# A Nanobody on an Ankyrin Repeat Protein: A Case Study in Recognition

The target is an ankyrin repeat family protein from Amygdaloideae, and the sequence may cover only one of its domains: MATDLEDEHIVEELVQLMSEEDLELKDNEGWTALALAAQRGNIKMVECMVRKSKKILSIPTEEENMTPILHASINEHWDVVDYLYSVTPLQDLMPEKGPYGATLLRNFIIGMKFGSLPSKI

The starting binder is a nanobody, a single antibody domain that makes contact mainly through three loops, CDR1 to CDR3: QVQLVESGGGLVQAGGSLRLSCGASGTTRGIYGMGWYRQASGKQRELVASINSFGIIKYADSVKGRFTISRDNAKNTVYLQMNSLKPEDTAVYYCKANQVIRDIRFKYWGQGTQVTVSS

Predicted starting complex, target first:
Amino acid sequence: MATDLEDEHIVEELVQLMSEEDLELKDNEGWTALALAAQRGNIKMVECMVRKSKKILSIPTEEENMTPILHASINEHWDVVDYLYSVTPLQDLMPEKGPYGATLLRNFIIGMKFGSLPSKI
Amino acid sequence: QVQLVESGGGLVQAGGSLRLSCGASGTTRGIYGMGWYRQASGKQRELVASINSFGIIKYADSVKGRFTISRDNAKNTVYLQMNSLKPEDTAVYYCKANQVIRDIRFKYWGQGTQVTVSS
């Protein structure tokens, strides 16, 4: 209980040190801070970053070409997926899929949550 | 724990075509992306094309409209169809796979296959 509150405060302080420009930058592997937090399932960092910038929701990782919610989905971090889905405009979930991206992601999430995901795409 | 084996490289005249194949074997669970990189002599390795678990594809600008990446999920195999080849496409082509297991990312590279495009 008290440890969770201290962790949340520490996470908020760390994110407060980052500018909006810092949040948009990609590291040498092409990952934004939000994509890394989403891949790791760090819901507190995800929420803090998104409160500071909405633009980062749609920045995909360079090599994988996957937005943060897709990284959370692949890694089955369902709390992060639910949060990001609630705050990401539908057209930004999979920008290259346009209006159909939300449906594709929803079907993928259903398949992952309620059945074995095939090793194939 | 993933092995990548490329094939399909060779010598071809400008304007010709080649099809590269990359098969993944071993512990392939958790592979969420595969792609092709190339490295010309004296230059840095660059992305050519990638495909992920959601079917999202990315191409380098220099190959758009000429190259097509595809994946056979049943065989854990990715392909690169290379059409309208130019001497500038001459390079060693490497297959790459990205894997995640328990939130740890792993990257695997194939040995590379030479593509030479003569003028």

Residues are numbered sequentially along each chain, not by an antibody scheme. Every structure and every binding effect described here was computed; none was measured.

## The site

The target's surface combined three kinds of chemistry. One was acidic: E29, E62, E63 and E64, all in loops. Another was greasy, formed by M66, L70, I74, M94 and F108. The third was polar, with Q39, N75 and H77 lying on or near the helices.

The starting nanobody was modelled with a partner for each. From CDR2, F54 sat among the greasy residues, while K58 paired with E62. From CDR3, K96 paired with E63, and R105 and K107 with E29. D103, also in CDR3, faced Q39 and H77.

Each trial below tested one or two replacements in the parent, the best design so far.

## The CDR3 contact with Q39 and H77

The first trial changed D to S at position 103, in CDR3. It was predicted to boost binding, and S103 was carried forward. Both residues bonded to Q39 through the backbone and to H77, so the contacts at this position do not explain the gain. The binder's Y32 even lost its hydrogen bond to E64. What can be said is that the acid's negative charge was not needed here.

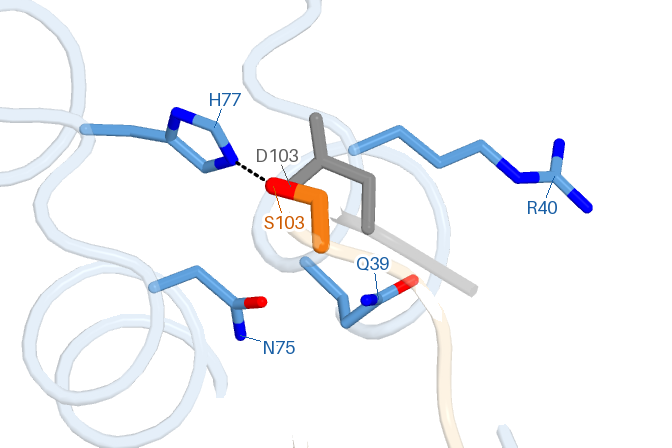
The D103S replacement in close-up, with the old side chain in gray, the new one in orange and target residues Q39, R40, N75 and H77 in blue. These views use one predicted model apiece and draw its polar contacts as dashes; only those that persist from model to model count as bonds in the text.

## CDR2 and its surroundings

The next trial changed I to Q at position 56, in CDR2. This was predicted to diminish binding, so the parent kept I56. The isoleucine had rested against the target's N65, M94 and E96. Glutamine made only slight contacts, and the whole pose shifted, with F54 losing its hold on M94. A likely reason is that a polar side chain gains little beside the greasy M94.

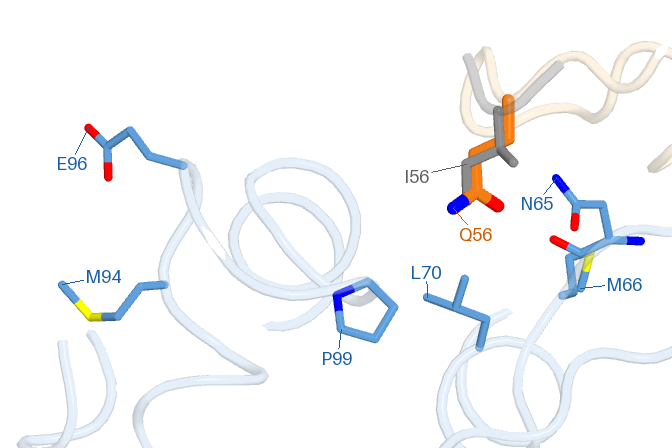
The I56Q replacement in close-up, with target residues N65, M66, L70, M94, E96 and P99.

Two replacements were then made together: G to K at position 33 in CDR1, and S to L at position 53 in CDR2. The pair was predicted to be severely harmful and was dropped. In the parent, both residues had only grazed the target, G33 near I121 and S53 near I74 and I121. The model gave no reliable placement for the double variant, so its contacts cannot explain the loss, nor can the two changes be separated.

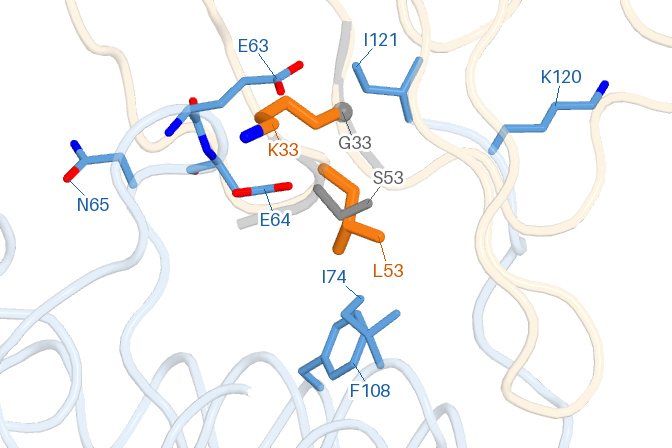
The G33K and S53L replacements laid onto the earlier design's pose, with target residues E63, E64, N65, I74, F108, K120 and I121.

Another pair followed: S to L at position 50 in CDR2, and S to I at position 103 in CDR3. Together they were predicted to be harmful, and the parent stood. S50 had bonded to the backbone of E63, and S103 to H77. L50 and I103 lost those side-chain bonds, resting instead against E63 and R40, although the backbone bond from position 103 to Q39 survived. Greasy side chains probably suit these polar and charged neighbors poorly, but the trial does not show which change mattered more.

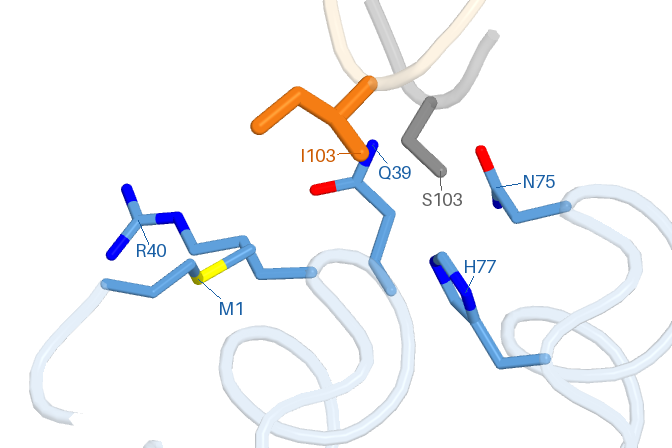
The S103I replacement in close-up, with target residues M1, Q39, R40, N75 and H77.

Position 54, in CDR2, was changed from F to K. The replacement was predicted to be drastically harmful, and F54 stayed. The phenylalanine had been in contact with L70, I74, M94 and F108. No trustworthy pose came back for lysine, but a charged side chain would be expected to fare badly in such greasy company.

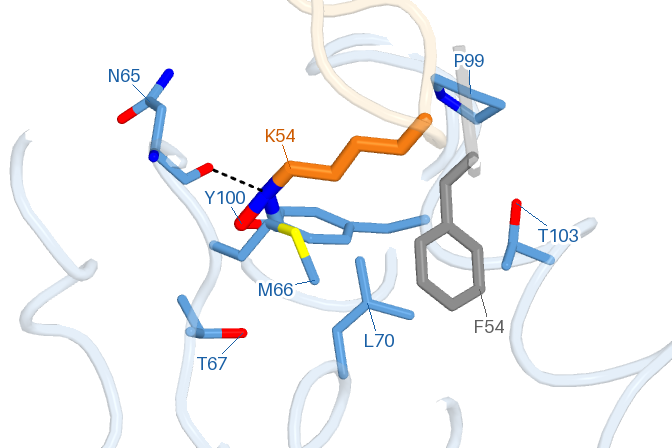
The F54K replacement in close-up, with target residues N65, M66, T67, L70, P99, Y100 and T103.

The following trial combined I to S at position 31 in CDR1 with K to L at position 58 in CDR2. Binding was predicted to fall sharply, and neither change was kept. I31 had made only light contact with S119 and I121, whereas K58 had formed a salt bridge with E62. Leucine cannot replace that charge pairing, which may be part of the reason. The variant's pose was too uncertain to confirm it, and the serine may have contributed.

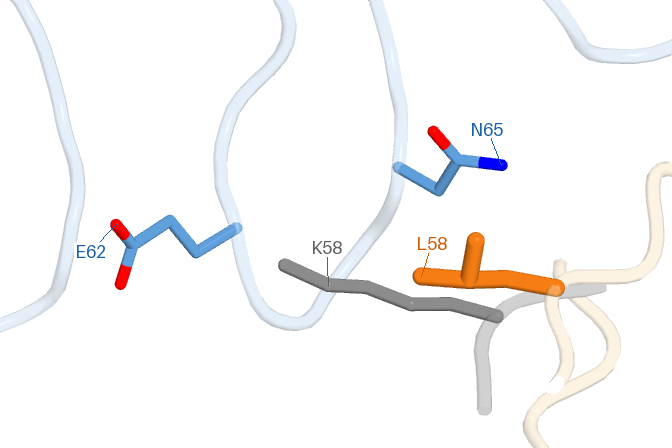
The K58L replacement in close-up, with target residues E62 and N65.

Position 54 was tested again, this time from F to W. Although tryptophan is also aromatic, the change was predicted to be very harmful, and the parent was unchanged. The model again settled on no dependable pose. Tryptophan is larger than phenylalanine, so a lack of room among L70, I74, M94 and F108 is a plausible cause, but not a demonstrated one.

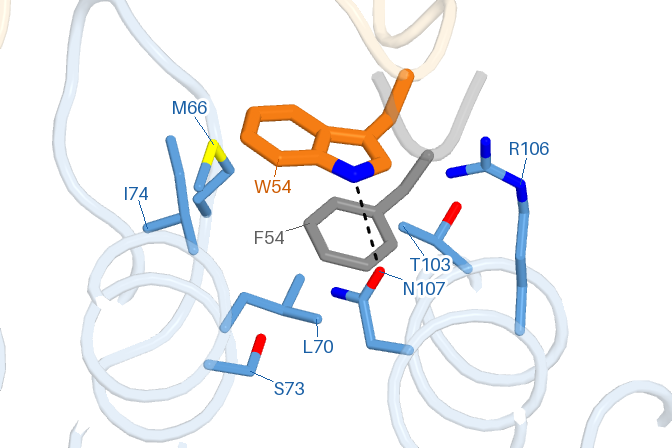
The F54W replacement in close-up, with target residues M66, L70, S73, I74, T103, R106 and N107.

Position 56 was also revisited, from I to H. The replacement was predicted to be harmful, and the isoleucine remained. Histidine gained a hydrogen bond to the backbone of N65 and still touched M94, but it gave up E96. Elsewhere, F54 lost M94, and the binder's R105 came close to R40, which has the same charge. As with glutamine, the added polarity seems not to have repaid the loss of a greasy side chain.

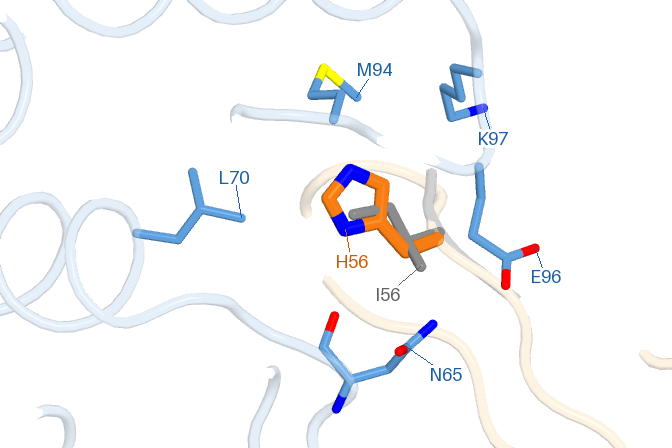
The I56H replacement in close-up, with target residues N65, L70, M94, E96 and K97.

## CDR3 along the helices

In CDR3, V was changed to S at position 100. This was predicted to be helpful, and S100 joined the parent. The valine had only brushed Q39, I74 and N75. Serine formed hydrogen bonds to Q39 and N75, and S103 gained one to the backbone of Q39. A small polar side chain appears to match these two amide-bearing residues better than a greasy one.

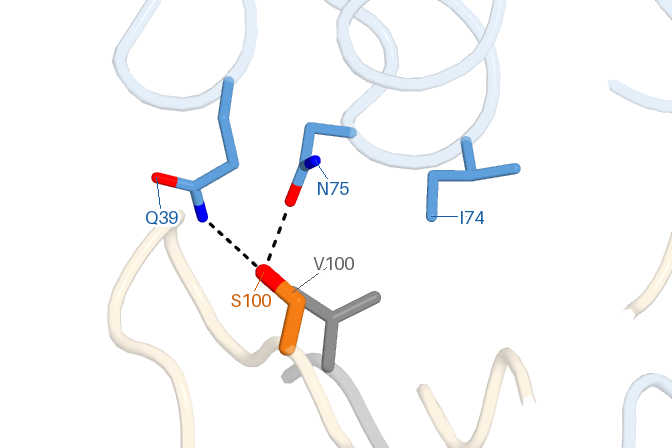
The V100S replacement in close-up, with target residues Q39, I74 and N75.

Position 98, also in CDR3, was changed from N to K. The replacement was predicted to be harmless, leaving binding about where it was, and it was not carried forward. Asparagine had bonded to E63, while lysine formed salt bridges with both E63 and E64. At the same time, K58 lost its salt bridge with E62. The new charge pairs may simply have been offset by that loss.

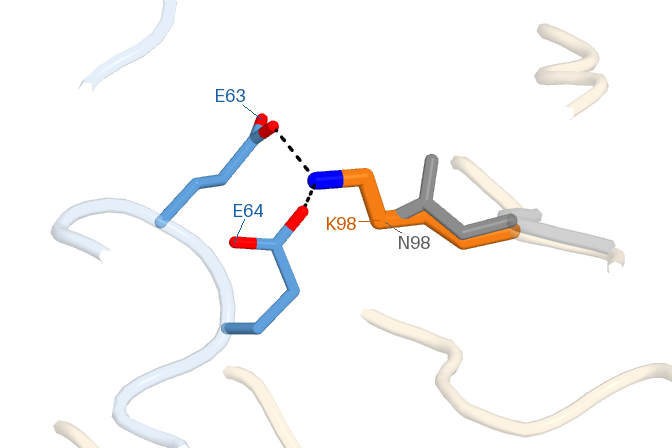
The N98K replacement in close-up, with target residues E63 and E64.

Next came R to Q at position 105, near the end of CDR3. It was predicted to diminish binding, and the arginine was retained. R105 had paired with E29 while lying against W31 and Q39. Glutamine kept only Q39. Being uncharged, it could not maintain the salt bridge, which probably accounts for much of the loss.

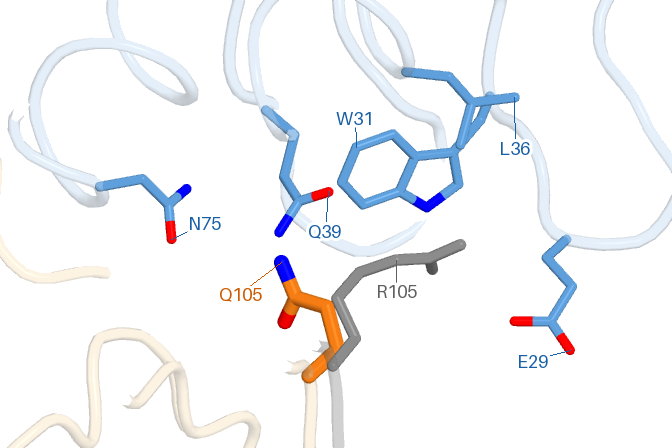
The R105Q replacement in close-up, with target residues E29, W31, L36, Q39 and N75.

Position 103 then went from S to L, this time as a single change. It was predicted to be highly harmful, and S103 stayed. The serine side chain had bonded to H77 and to the backbone of Q39. Leucine lost both bonds and lay against R40, keeping only its own backbone's bond to Q39. A greasy side chain cannot form the missing bonds, a reading that also fits the earlier isoleucine variant.

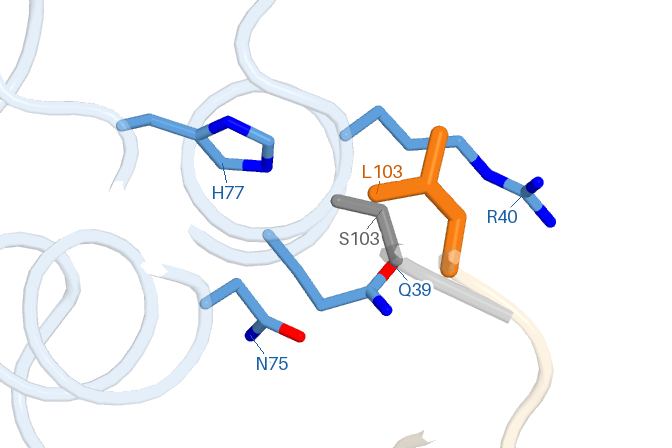
The S103L replacement in close-up, with target residues Q39, R40, N75 and H77.

## CDR1, the target's tail and the greasy patch

Two replacements were made together: M to R at position 34 in CDR1, and G to D at position 55 in CDR2. The pair was predicted to boost binding, and both entered the parent. M34 had rested against I121, near the end of the target chain. R34 kept that contact and added a hydrogen bond to the backbone of I121. The backbone of D55 bonded to K97, which G55 had barely met. Either change could have supplied the gain.

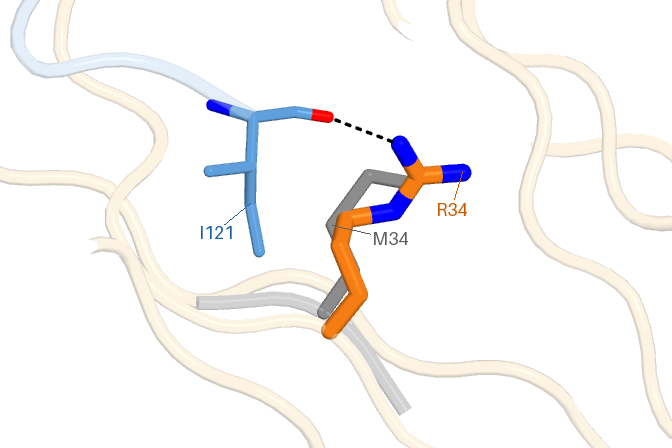
The M34R replacement in close-up, with target residue I121.

Position 54 was changed once more, from F to V. The replacement was predicted to be harmful, and F54 was kept. Valine still touched L70, M94 and F108 but lost M66 and I74. It is greasy but smaller, so it probably fills less of the patch.

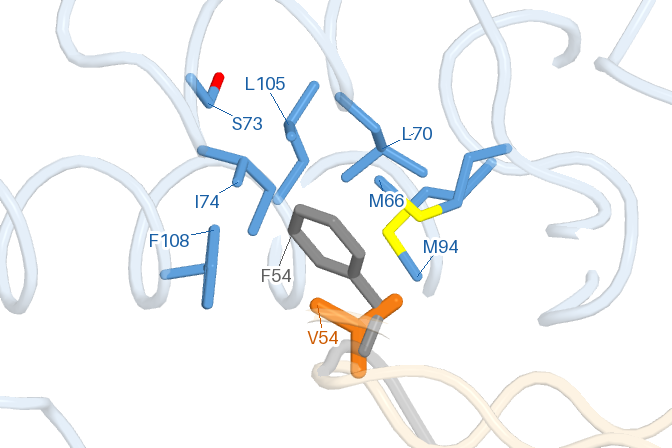
The F54V replacement in close-up, with target residues M66, L70, S73, I74, M94, L105 and F108.

At position 33, in CDR1, G was replaced by F. This was predicted to be helpful, and F33 was carried forward. The glycine had scarcely touched I121, whereas phenylalanine lay against E63 and E64. Y32 and N98 each gained a hydrogen bond to E64, although K58 lost its salt bridge with E62. The added aromatic surface may have outweighed that loss.

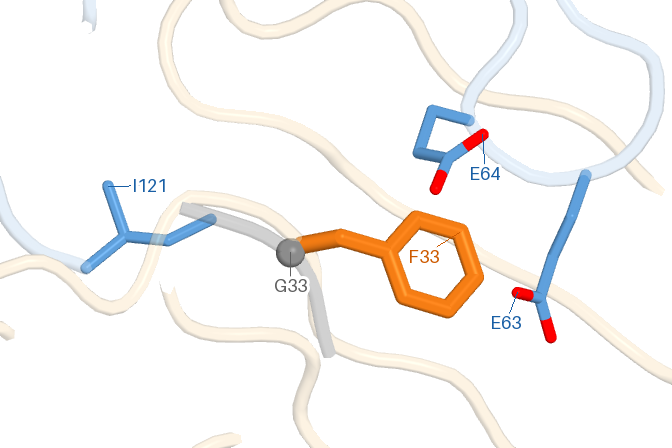
The G33F replacement in close-up, with target residues E63, E64 and I121.

The last trial changed G to A at position 30, in CDR1. It was predicted to be profoundly harmful, and G30 stayed. Glycine had only grazed S119 and K120, and alanine made no lasting contact. The larger change was around it: the pose shifted, I31 lost its backbone pairing and packing with I121, and Y32 lost its bond to E64. Even one added methyl group may be poorly tolerated here, though the contacts do not show why.

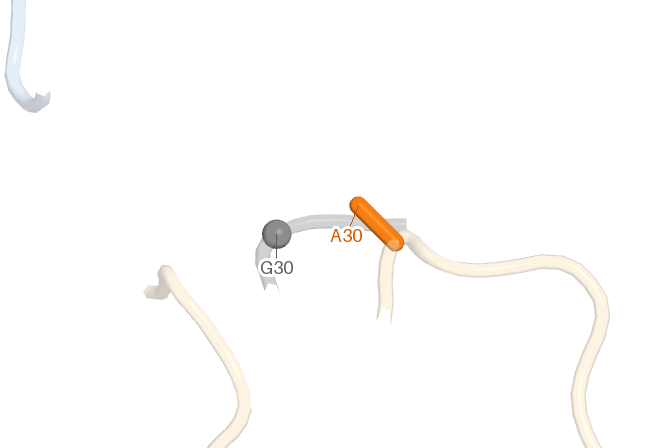
The G30A replacement, with the old binder laid onto the new pose and no target residue close enough to be drawn.

## The best design

The overall best was the G33F design, which also carried D103S, V100S, M34R and G55D. Its predicted gain over the starting nanobody was large, and its modelled interface was confident: QVQLVESGGGLVQAGGSLRLSCGASGTTRGIYFRGWYRQASGKQRELVASINSFDIIKYADSVKGRFTISRDNAKNTVYLQMNSLKPEDTAVYYCKANQSIRSIRFKYWGQGTQVTVSS

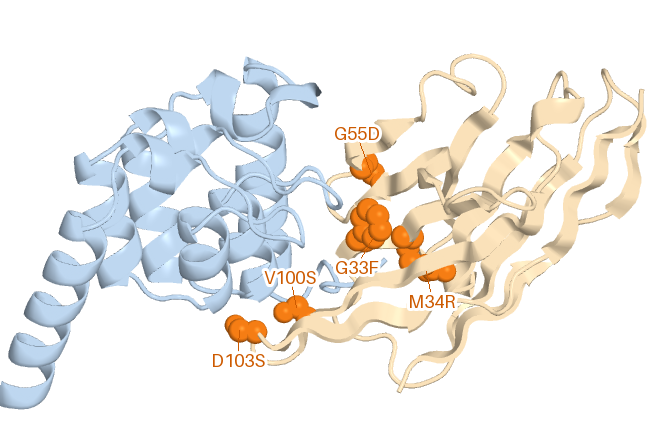
The whole final complex, with the target in pale blue, the binder in pale orange and the side chains that differ from the start as orange spheres.

## What this target wants from a binder

The predictions favor a greasy anchor at position 54, and phenylalanine suited it best: valine, tryptophan and lysine all did worse. Position 56 favored isoleucine over glutamine or histidine.

Around the acidic loops, the predictions favor positive charge where it meets E29, as at R105. K96 and K107 formed similar pairs with E63 and E29 but were never varied. More charge was not automatically better, since lysine at position 98 brought no gain. The K58 pairing with E62 was absent from the final interface, so its importance remains unclear.

Near Q39, N75 and H77, small polar side chains were favored: serine at positions 100 and 103. Leucine at 103 is best avoided, and probably isoleucine too, although that was tested only alongside S50L.

In CDR1, the predictions favor glycine at position 30 and phenylalanine at 33. Lysine at 33 failed only in company with S53L, so it is not settled. Arginine at 34 and aspartate at 55 are promising as a pair, with their separate contributions unknown.